# Changing a nanobody against 7,8-dihydroneopterin aldolase

The target is 7,8-dihydroneopterin aldolase from Hyphomicrobiales.

Target sequence: MSLPSKVIIEQLELHAYHGWHKHEKEFGQPFTVDIEFDVDIAIEAASDLLQDALDYDAIVTTVRRLFVESRYKLVEAAAATLARGLLEQFPRVDAVHLRIRKLKPPIPERIGAVGVDLRLTRDQL

Starting nanobody, numbered sequentially along the chain: QVQLVESGGGLVQAGGSLRLSCTASGRTSSIILLAWFRQAPGKEREFLATVYWSDGNTYYMDSVKGRFTISRDKGKNTVYLQMDSLKPEDTAVYYCTADDLSDSDELYWGQGTQVTVSS

The predicted pose of the binder on its target:
């Protein structure tokens, strides 16, 4: 029996160093990351056992390693790297959807955020 | 082409308050933000807070959030750091820095002002 679903993490706030400007690279800024995983949850839905579920701690740890501990000039590059890494680290996941926003864009106009909305399937690796 | 001068440092007792100032001069029209860092003896420089010049939005690191307040006065080309509830671990040289729209890869830095918090 299959149970295709989305496992989600919303509004994960991270301090990271992606960006073109000197201050972005030097002292960083806040980003938010929203993640949706396409995954079949039939096993954990039937067993009700924590060990059968995707480990949210492991997901956040992976995001910190791939997104916070890296530095890209473009948020697009950071997002693509994160999406690929998440699929590689979590082989159960069929696709990942990321929304990554830079909350303090260094633009003179008032803008709430800028960002990337990206979906990557395992077939596209 | 931007010079930054910090002032307001000194000796203060734990629990006290101090207000630092940083005045920008030179080609200040293209500044996009100013920020405060500190460096304690034997430690790396620590980013504390920034203020975006156009809209006054602020951003604080968790280590100082709630105790320190960054603000700006565009008319005086000055940024302030109000430091409250000071602790001996706040003892450091405090630096002002600025970023602008120039082609340079380097931030502008002030010379620093010493803050010493006694117990």
């Amino acid at each position: 029996m299959s149970l295709p679903s989305k496992v989600i993490i919303e509004q994960l706030e991270l301090h990271a160093y992606h960006g073109w400007h000197k201050h972005e690279k030097e002292f960083g800024q806040p980003f938010t990351v929203d993640i949706e995983f396409d995954v079949d949850i039939a096993i954990e839905a039937a067993s009700d056992l924590l060990q059968d579920a995707l480990d949210y701690d492991a997901i956040v740890t992976t995001v910190r390693r791939l997104f916070v501990e890296s530095r890209y000039k473009l948020v697009e590059a950071a997002a693509a790297t994160l999406a690929r890494g998440l699929l590689e680290q979590f082989p159960r996941v069929d696709a990942v959807h990321l929304r990554i926003r830079k909350l303090k864009p260094p633009i003179p106009e008032r803008i709430g955020a800028v960002g990337v909305d990206l979906r990557l399937t395992r077939d596209q690796l | 082409q931007v010079q930054l001068v910090e002032s307001g440092g000194g000796l203060v007792q734990a629990g006290g308050s101090l207000r630092l100032s940083c005045t920008a001069s030179g080609r200040t029209s293209s500044i996009i933000l100013l920020a405060w860092f500190r460096q304690a003896p034997g430690k790396e420089r620590e980013f504390l807070a920034t203020v975006y010049w156009s809209d006054g939005n602020t951003y604080y690191m968790d280590s100082v959030k709630g105790r320190f307040t960054i603000s700006r006065d565009k008319g005086k080309n000055t940024v302030y750091l109000q430091m409250d509830s000071l602790k001996p671990e706040d003892t450091a040289v405090y630096y002002c820095t600025a970023d602008d729209l120039s082609d340079s890869d380097e931030l502008y830095w002030g010379q620093g002002t010493q803050v010493t918090v006694s117990s």

All structures and binding outcomes here are computed predictions that no experiment has checked.

## I32->R, Y52->E, Y59->D, D99->L

Problem: In CDR1, I32 grazes target H23 and P106. In CDR2, Y52 meets target K104 and Y59 hydrogen-bonds to target H15. In CDR3, D99 bonds to target K22 and H23. Do these changes improve complementarity?

Solution: No, predicted binding worsens, and no reliable pose emerges. Trading two contacting aromatic rings for acids may cost packing.

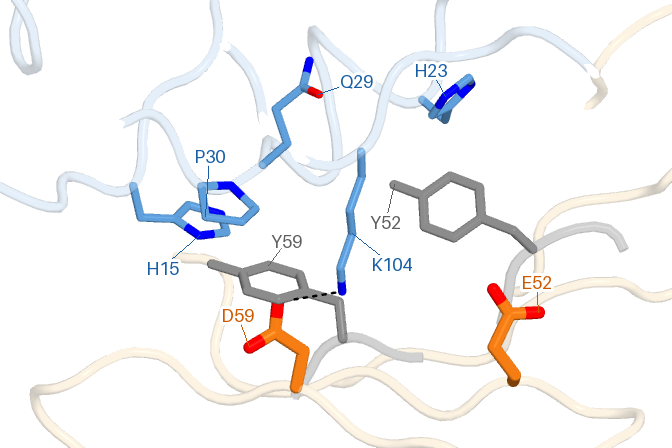
Y59->D and Y52->E near target H15, P30 and K104, with old side chains gray, new ones orange and target residues blue. These views use one predicted model apiece and draw its polar contacts as dashes; the description keeps to bonds found in a majority of the models.

## Y52->F, D55->F, D99->I, L107->I

Problem: Y52 meets target K104, CDR2's D55 brushes target R110, and CDR3's D99 and L107 contact target K22 and H23. What is the expected affinity change?

Solution: A decrease. The model cannot place this variant with confidence, so the loss of polar groups is only a possible cause.

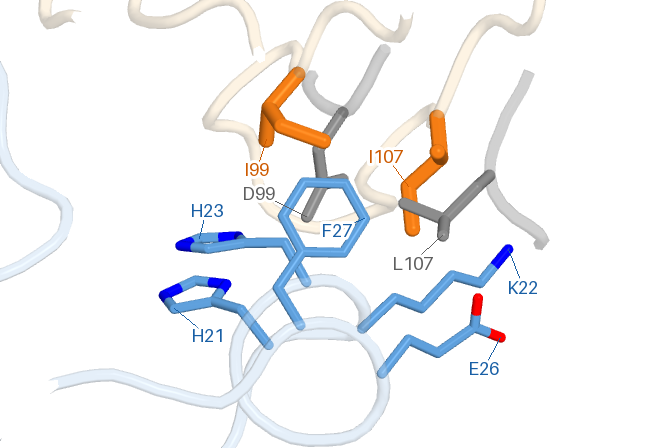
L107->I and D99->I beside target K22, H23 and E26.

## S54->D, N57->D, L101->F, D105->E

Problem: In CDR2, S54 hydrogen-bonds to the target's P108 backbone and N57 grazes its K104. In CDR3, L101 has no steady partner and D105 brushes target K22. If I introduce these changes, does predicted binding go down?

Solution: No, it goes up, and this becomes the working design. D57 and the unchanged D55 form salt bridges with target K104, while F101 lies against target P106, I107 and P108. D54 loses its contact and E105 stays marginal. Charge pairing and an aromatic ring against prolines both plausibly help.

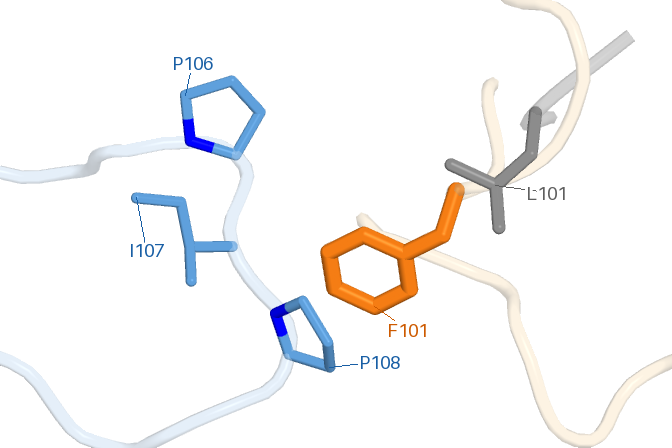
L101->F beside target P106, I107 and P108.

## I32->T, D100->E, F101->Q, L107->F

Problem: I32 touches target H23, CDR3's D100 has no steady partner, F101 covers target P106 to P108, and L107 rests on the target helix at K22, H23, E26 and F27. Is predicted binding gained or reduced?

Solution: Greatly reduced, with no dependable pose. Polar replacements for I32 and F101 may give up hydrophobic packing.

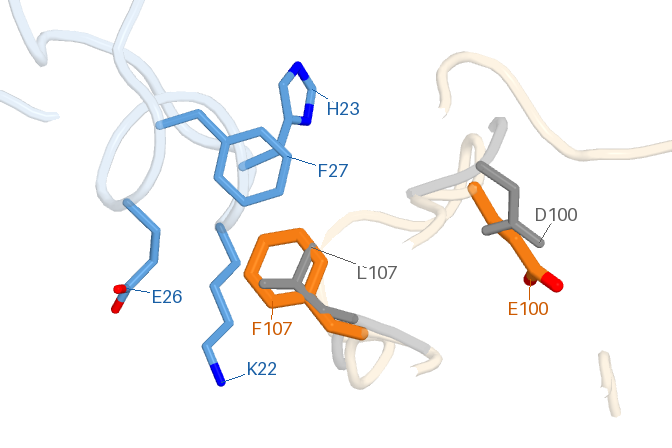
L107->F and D100->E with target K22, H23, E26 and F27.

## S29->F, I32->F, D99->V, S104->L

Problem: CDR1's S29 makes no lasting contact. I32 touches target H23, D99 hydrogen-bonds to it, and CDR3's S104 skims target H21 and K22. What is the predicted verdict?

Solution: Beneficial, and all four changes carry forward. F32 spans target H23 and K104 to P106, L104 meets target H21 and P106, and E105 gains a hydrogen bond to target H21. V99 still touches target H23, while F29 has no steady partner. Broader nonpolar contact may outweigh the lost hydrogen bonds.

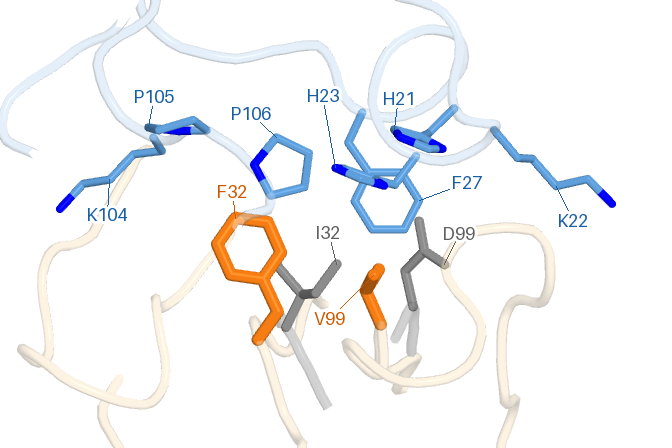
I32->F and D99->V near target H23 and K104 to P106.

## F32->L, D57->Q, F101->K, E105->P

Problem: F32 and F101 cover the target's proline-rich loop, D57 pairs with its K104, and E105 bonds to its H21. Is this variant predicted to bind more strongly?

Solution: No, it appears to bind more weakly. L32, Q57 and P105 only skim the target, and K101 keeps just target I107. Lost ring packing and lost polar bonds probably share the blame.

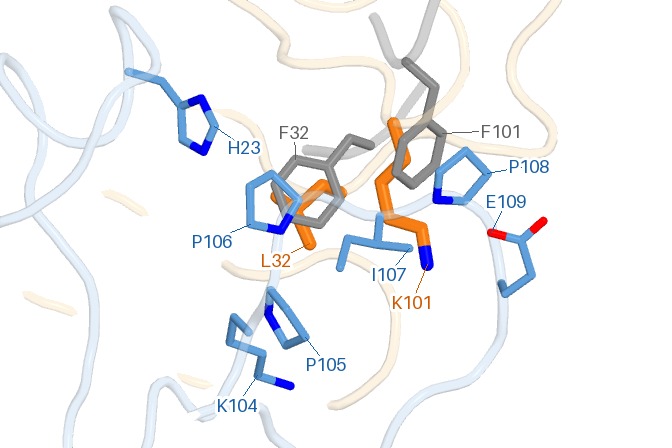
F101->K and F32->L with target H23 and K104 to P108.

## L33->V

Problem: CDR1's L33 rests against target F27. Does a smaller side chain improve complementarity?

Solution: Yes, modelled binding improves, and V33 joins the working design. It keeps the contact with target F27, which binder T50 now also reaches. The shorter side chain may let the ring settle more snugly.

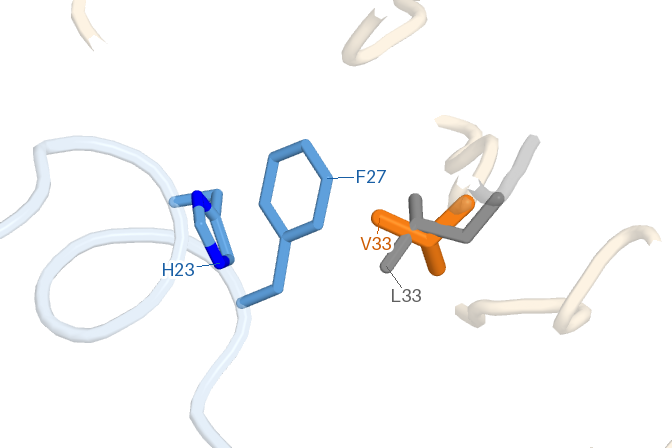
L33->V beside target H23 and F27.

## A35->Y, D55->H, Y59->S, V99->S

Problem: Framework A35 and CDR3's V99 touch target F27, D55 pairs with target K104, and Y59 meets target H15. What affinity change is expected?

Solution: A large decrease. Y35 reaches target H23 and F27, and H55 and S99 hydrogen-bond to target R110 and H23, respectively. However, the D55 salt bridge and Y59 contact vanish, and V33 and T50 lose target F27. Tyrosine may crowd that ring out of its seat.

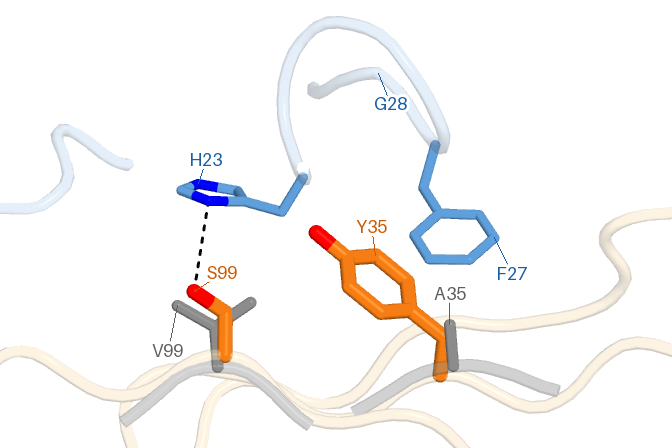
V99->S and A35->Y beside target H23 and F27.

## F32->I, V33->L, Y52->F, L104->A

Problem: Binder F32 and L104 share target P106, V33 touches target F27, and Y52 meets target P30 and K104. If I make these changes, does predicted binding go down?

Solution: Yes, it drops sharply, and the pose is uncertain. L33 reverses a favorable change, and the smaller I32 and A104 probably cover less surface.

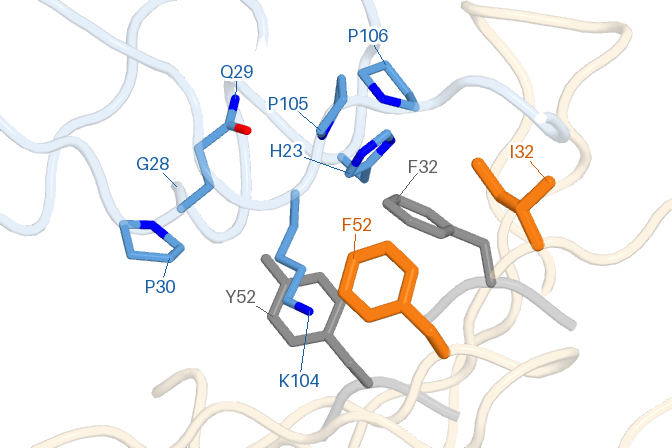
F32->I and Y52->F near target H23, P30, K104 and P106.

## F32->K, T50->V, Y52->N, D57->P

Problem: F32, Y52 and D57 surround target K104, while CDR2's T50 touches target F27. Is modelled binding gained or reduced?

Solution: Reduced by a wide margin, with no trustworthy placement. Adding a lysine near target K104 while removing an acid could turn attraction into repulsion.

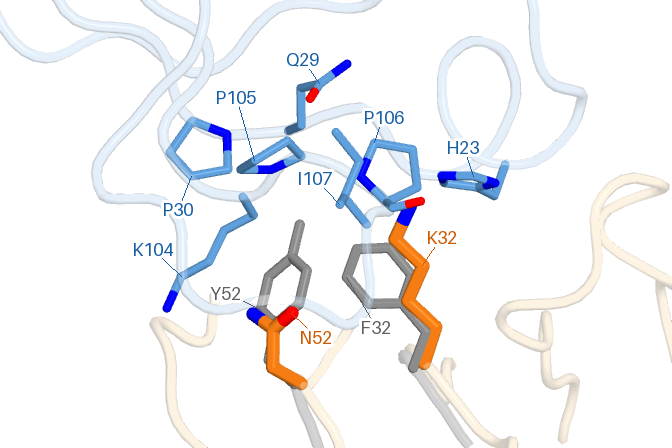
F32->K and Y52->N, laid onto the earlier design's pose, near target H23, P30 and K104.

## V33->W, A35->V, F101->I, L107->N

Problem: V33, A35 and L107 all touch target F27, and F101 covers target P106 to P108. What verdict does the prediction give?

Solution: Strongly detrimental. N107 hydrogen-bonds to the target helix and W33 meets target H23 and F27, but V35 and framework F47 lose that ring. I101 keeps only target P106. The new bonds apparently cannot repay the disturbed packing.

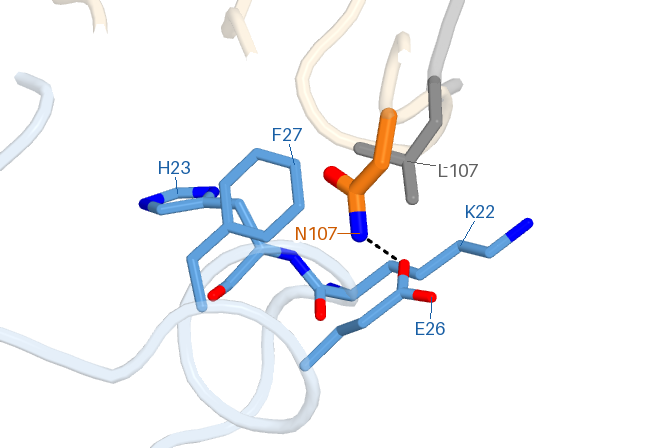
L107->N beside target K22, H23, E26 and F27.

## D55->N

Problem: D55 forms a salt bridge with target K104. Is the variant predicted to bind more strongly?

Solution: No, it appears weaker. N55 only grazes the lysine. Because asparagine is about the size of aspartate but neutral, the negative charge is probably what matters.

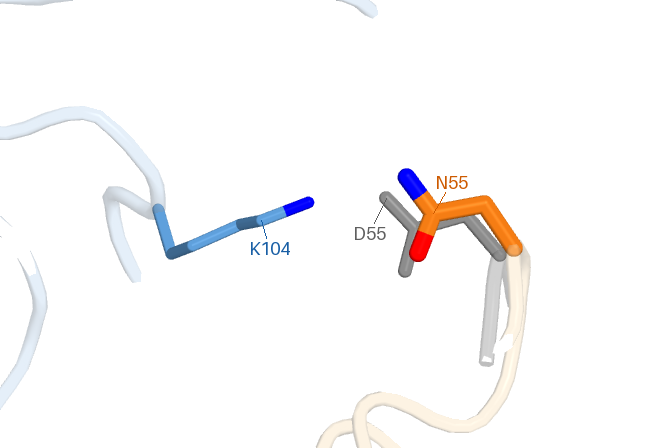
D55->N beside target K104.

## F101->H

Problem: F101 lies across target P106, I107 and P108. Does histidine improve complementarity?

Solution: No, computed binding worsens. H101 retains only target P108. Its smaller, more polar ring seems a poorer match for this nonpolar stretch.

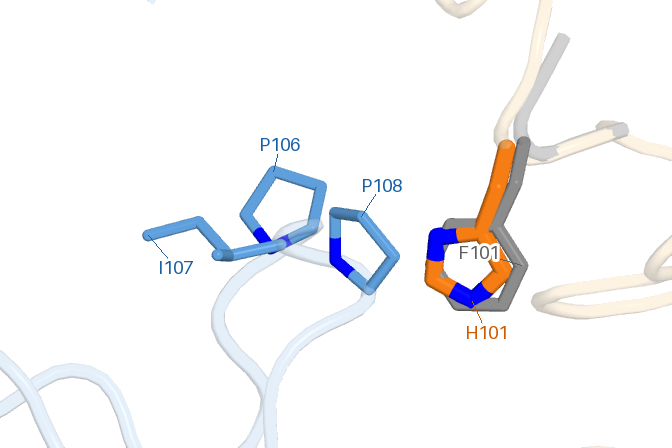
F101->H beside target P106, I107 and P108.

## V33->M, L104->F, E105->N, L107->W

Problem: V33 and L107 touch target F27, while binder L104 and E105 engage target H21. What is the expected affinity change?

Solution: A large decrease. M33 and W107 keep their neighbors, and N105 bonds to target H23 and the P106 backbone. Yet F104 has no steady contact, and binder T50 and T97 lose target F27. The added bulk may distort the fit.

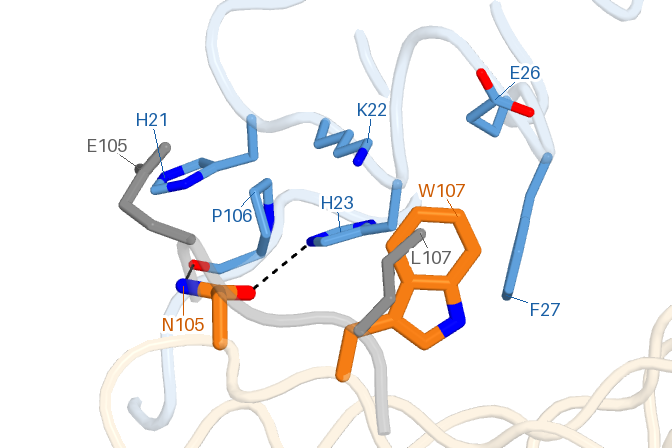
L107->W and E105->N near target H21, H23, F27 and P106.

## A35->M, Y52->F, D55->I, V99->L

Problem: A35 and V99 border target F27, while Y52 and D55 engage target K104. If I change all four, does predicted binding go down?

Solution: Yes, it drops steeply, leaving no convincing pose. Isoleucine cannot form the D55 salt bridge, and M35 and L99 may crowd target F27.

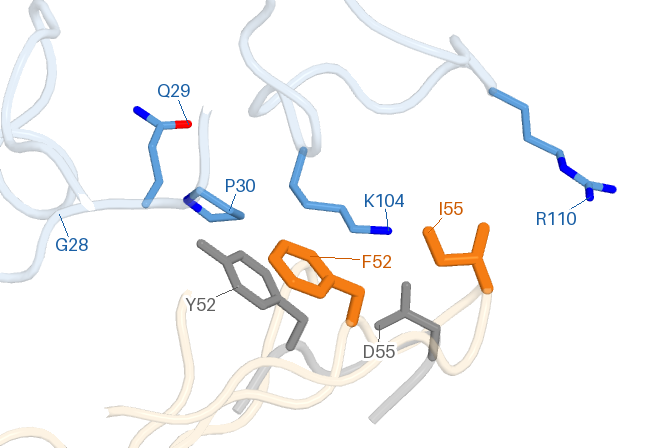
Y52->F and D55->I near target P30, K104 and R110.

## F32->H, T50->F, L104->W, L107->Y

Problem: F32 spans target H23 and K104 to P106, binder L104 meets target H21 and P106, and T50 and L107 touch target F27. Is predicted binding gained or reduced?

Solution: Much reduced. F50 adds target H15, W104 adds target H23, and Y107 bonds to target E26. However, H32 keeps only target H23, and binder T97 loses target F27. Those losses may dominate, though no single change is isolated.

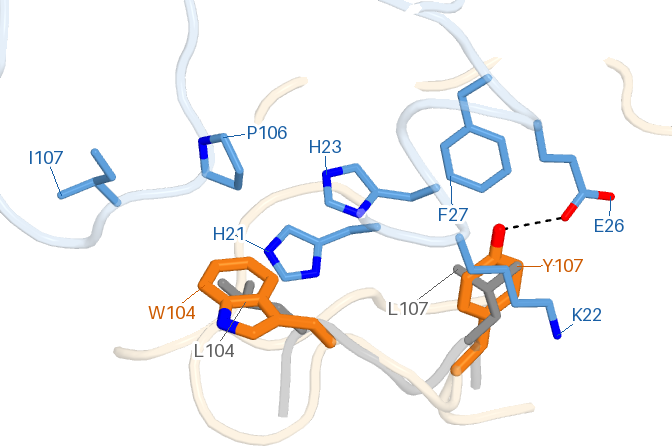
L107->Y and L104->W near target H21, H23, E26 and P106.

## The resulting design

The best design carries S29->F, I32->F, L33->V, S54->D, N57->D, D99->V, L101->F, S104->L and D105->E. It is predicted to bind far better than the start, with a confidently modelled interface.

Final sequence: QVQLVESGGGLVQAGGSLRLSCTASGRTFSIFVLAWFRQAPGKEREFLATVYWDDGDTYYMDSVKGRFTISRDKGKNTVYLQMDSLKPEDTAVYYCTAVDFSDLEELYWGQGTQVTVSS

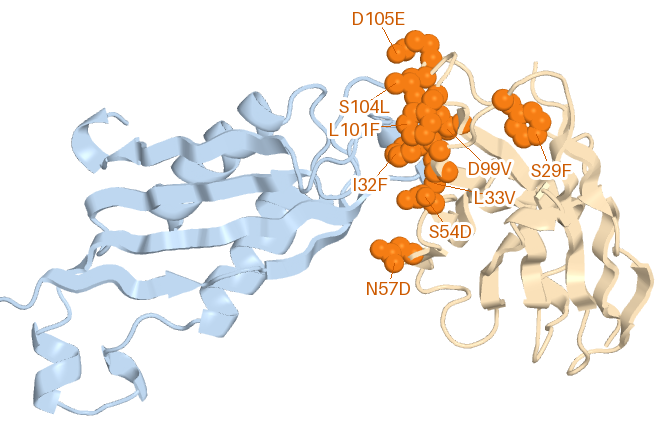
The final complex, with the target pale blue, the binder pale orange and side chains that differ from the start as orange spheres.

## What this target wants

The predictions favor a close, largely nonpolar seat for target F27. Compact binder residues V33, A35, T50, T97 and V99 line it, alongside F37, F47 and L107. Valine outperforms leucine at position 33 as a lone change.

Along the target's P105 to P108 loop, they favor phenylalanine at binder positions 32 and 101, with leucine at 104. Around target K104, they favor acids at 55 and 57 beside Y52. Single changes support F101 and D55, while the other preferences rest on grouped changes. Binder Y59 and E105 add contacts with target H15 and H21, respectively.

The predictions argue against adding bulk around target F27, removing negative charge near target K104, or putting polar side chains in place of F32 and F101. Extra hydrogen bonds do not rescue the variants that lose this packing.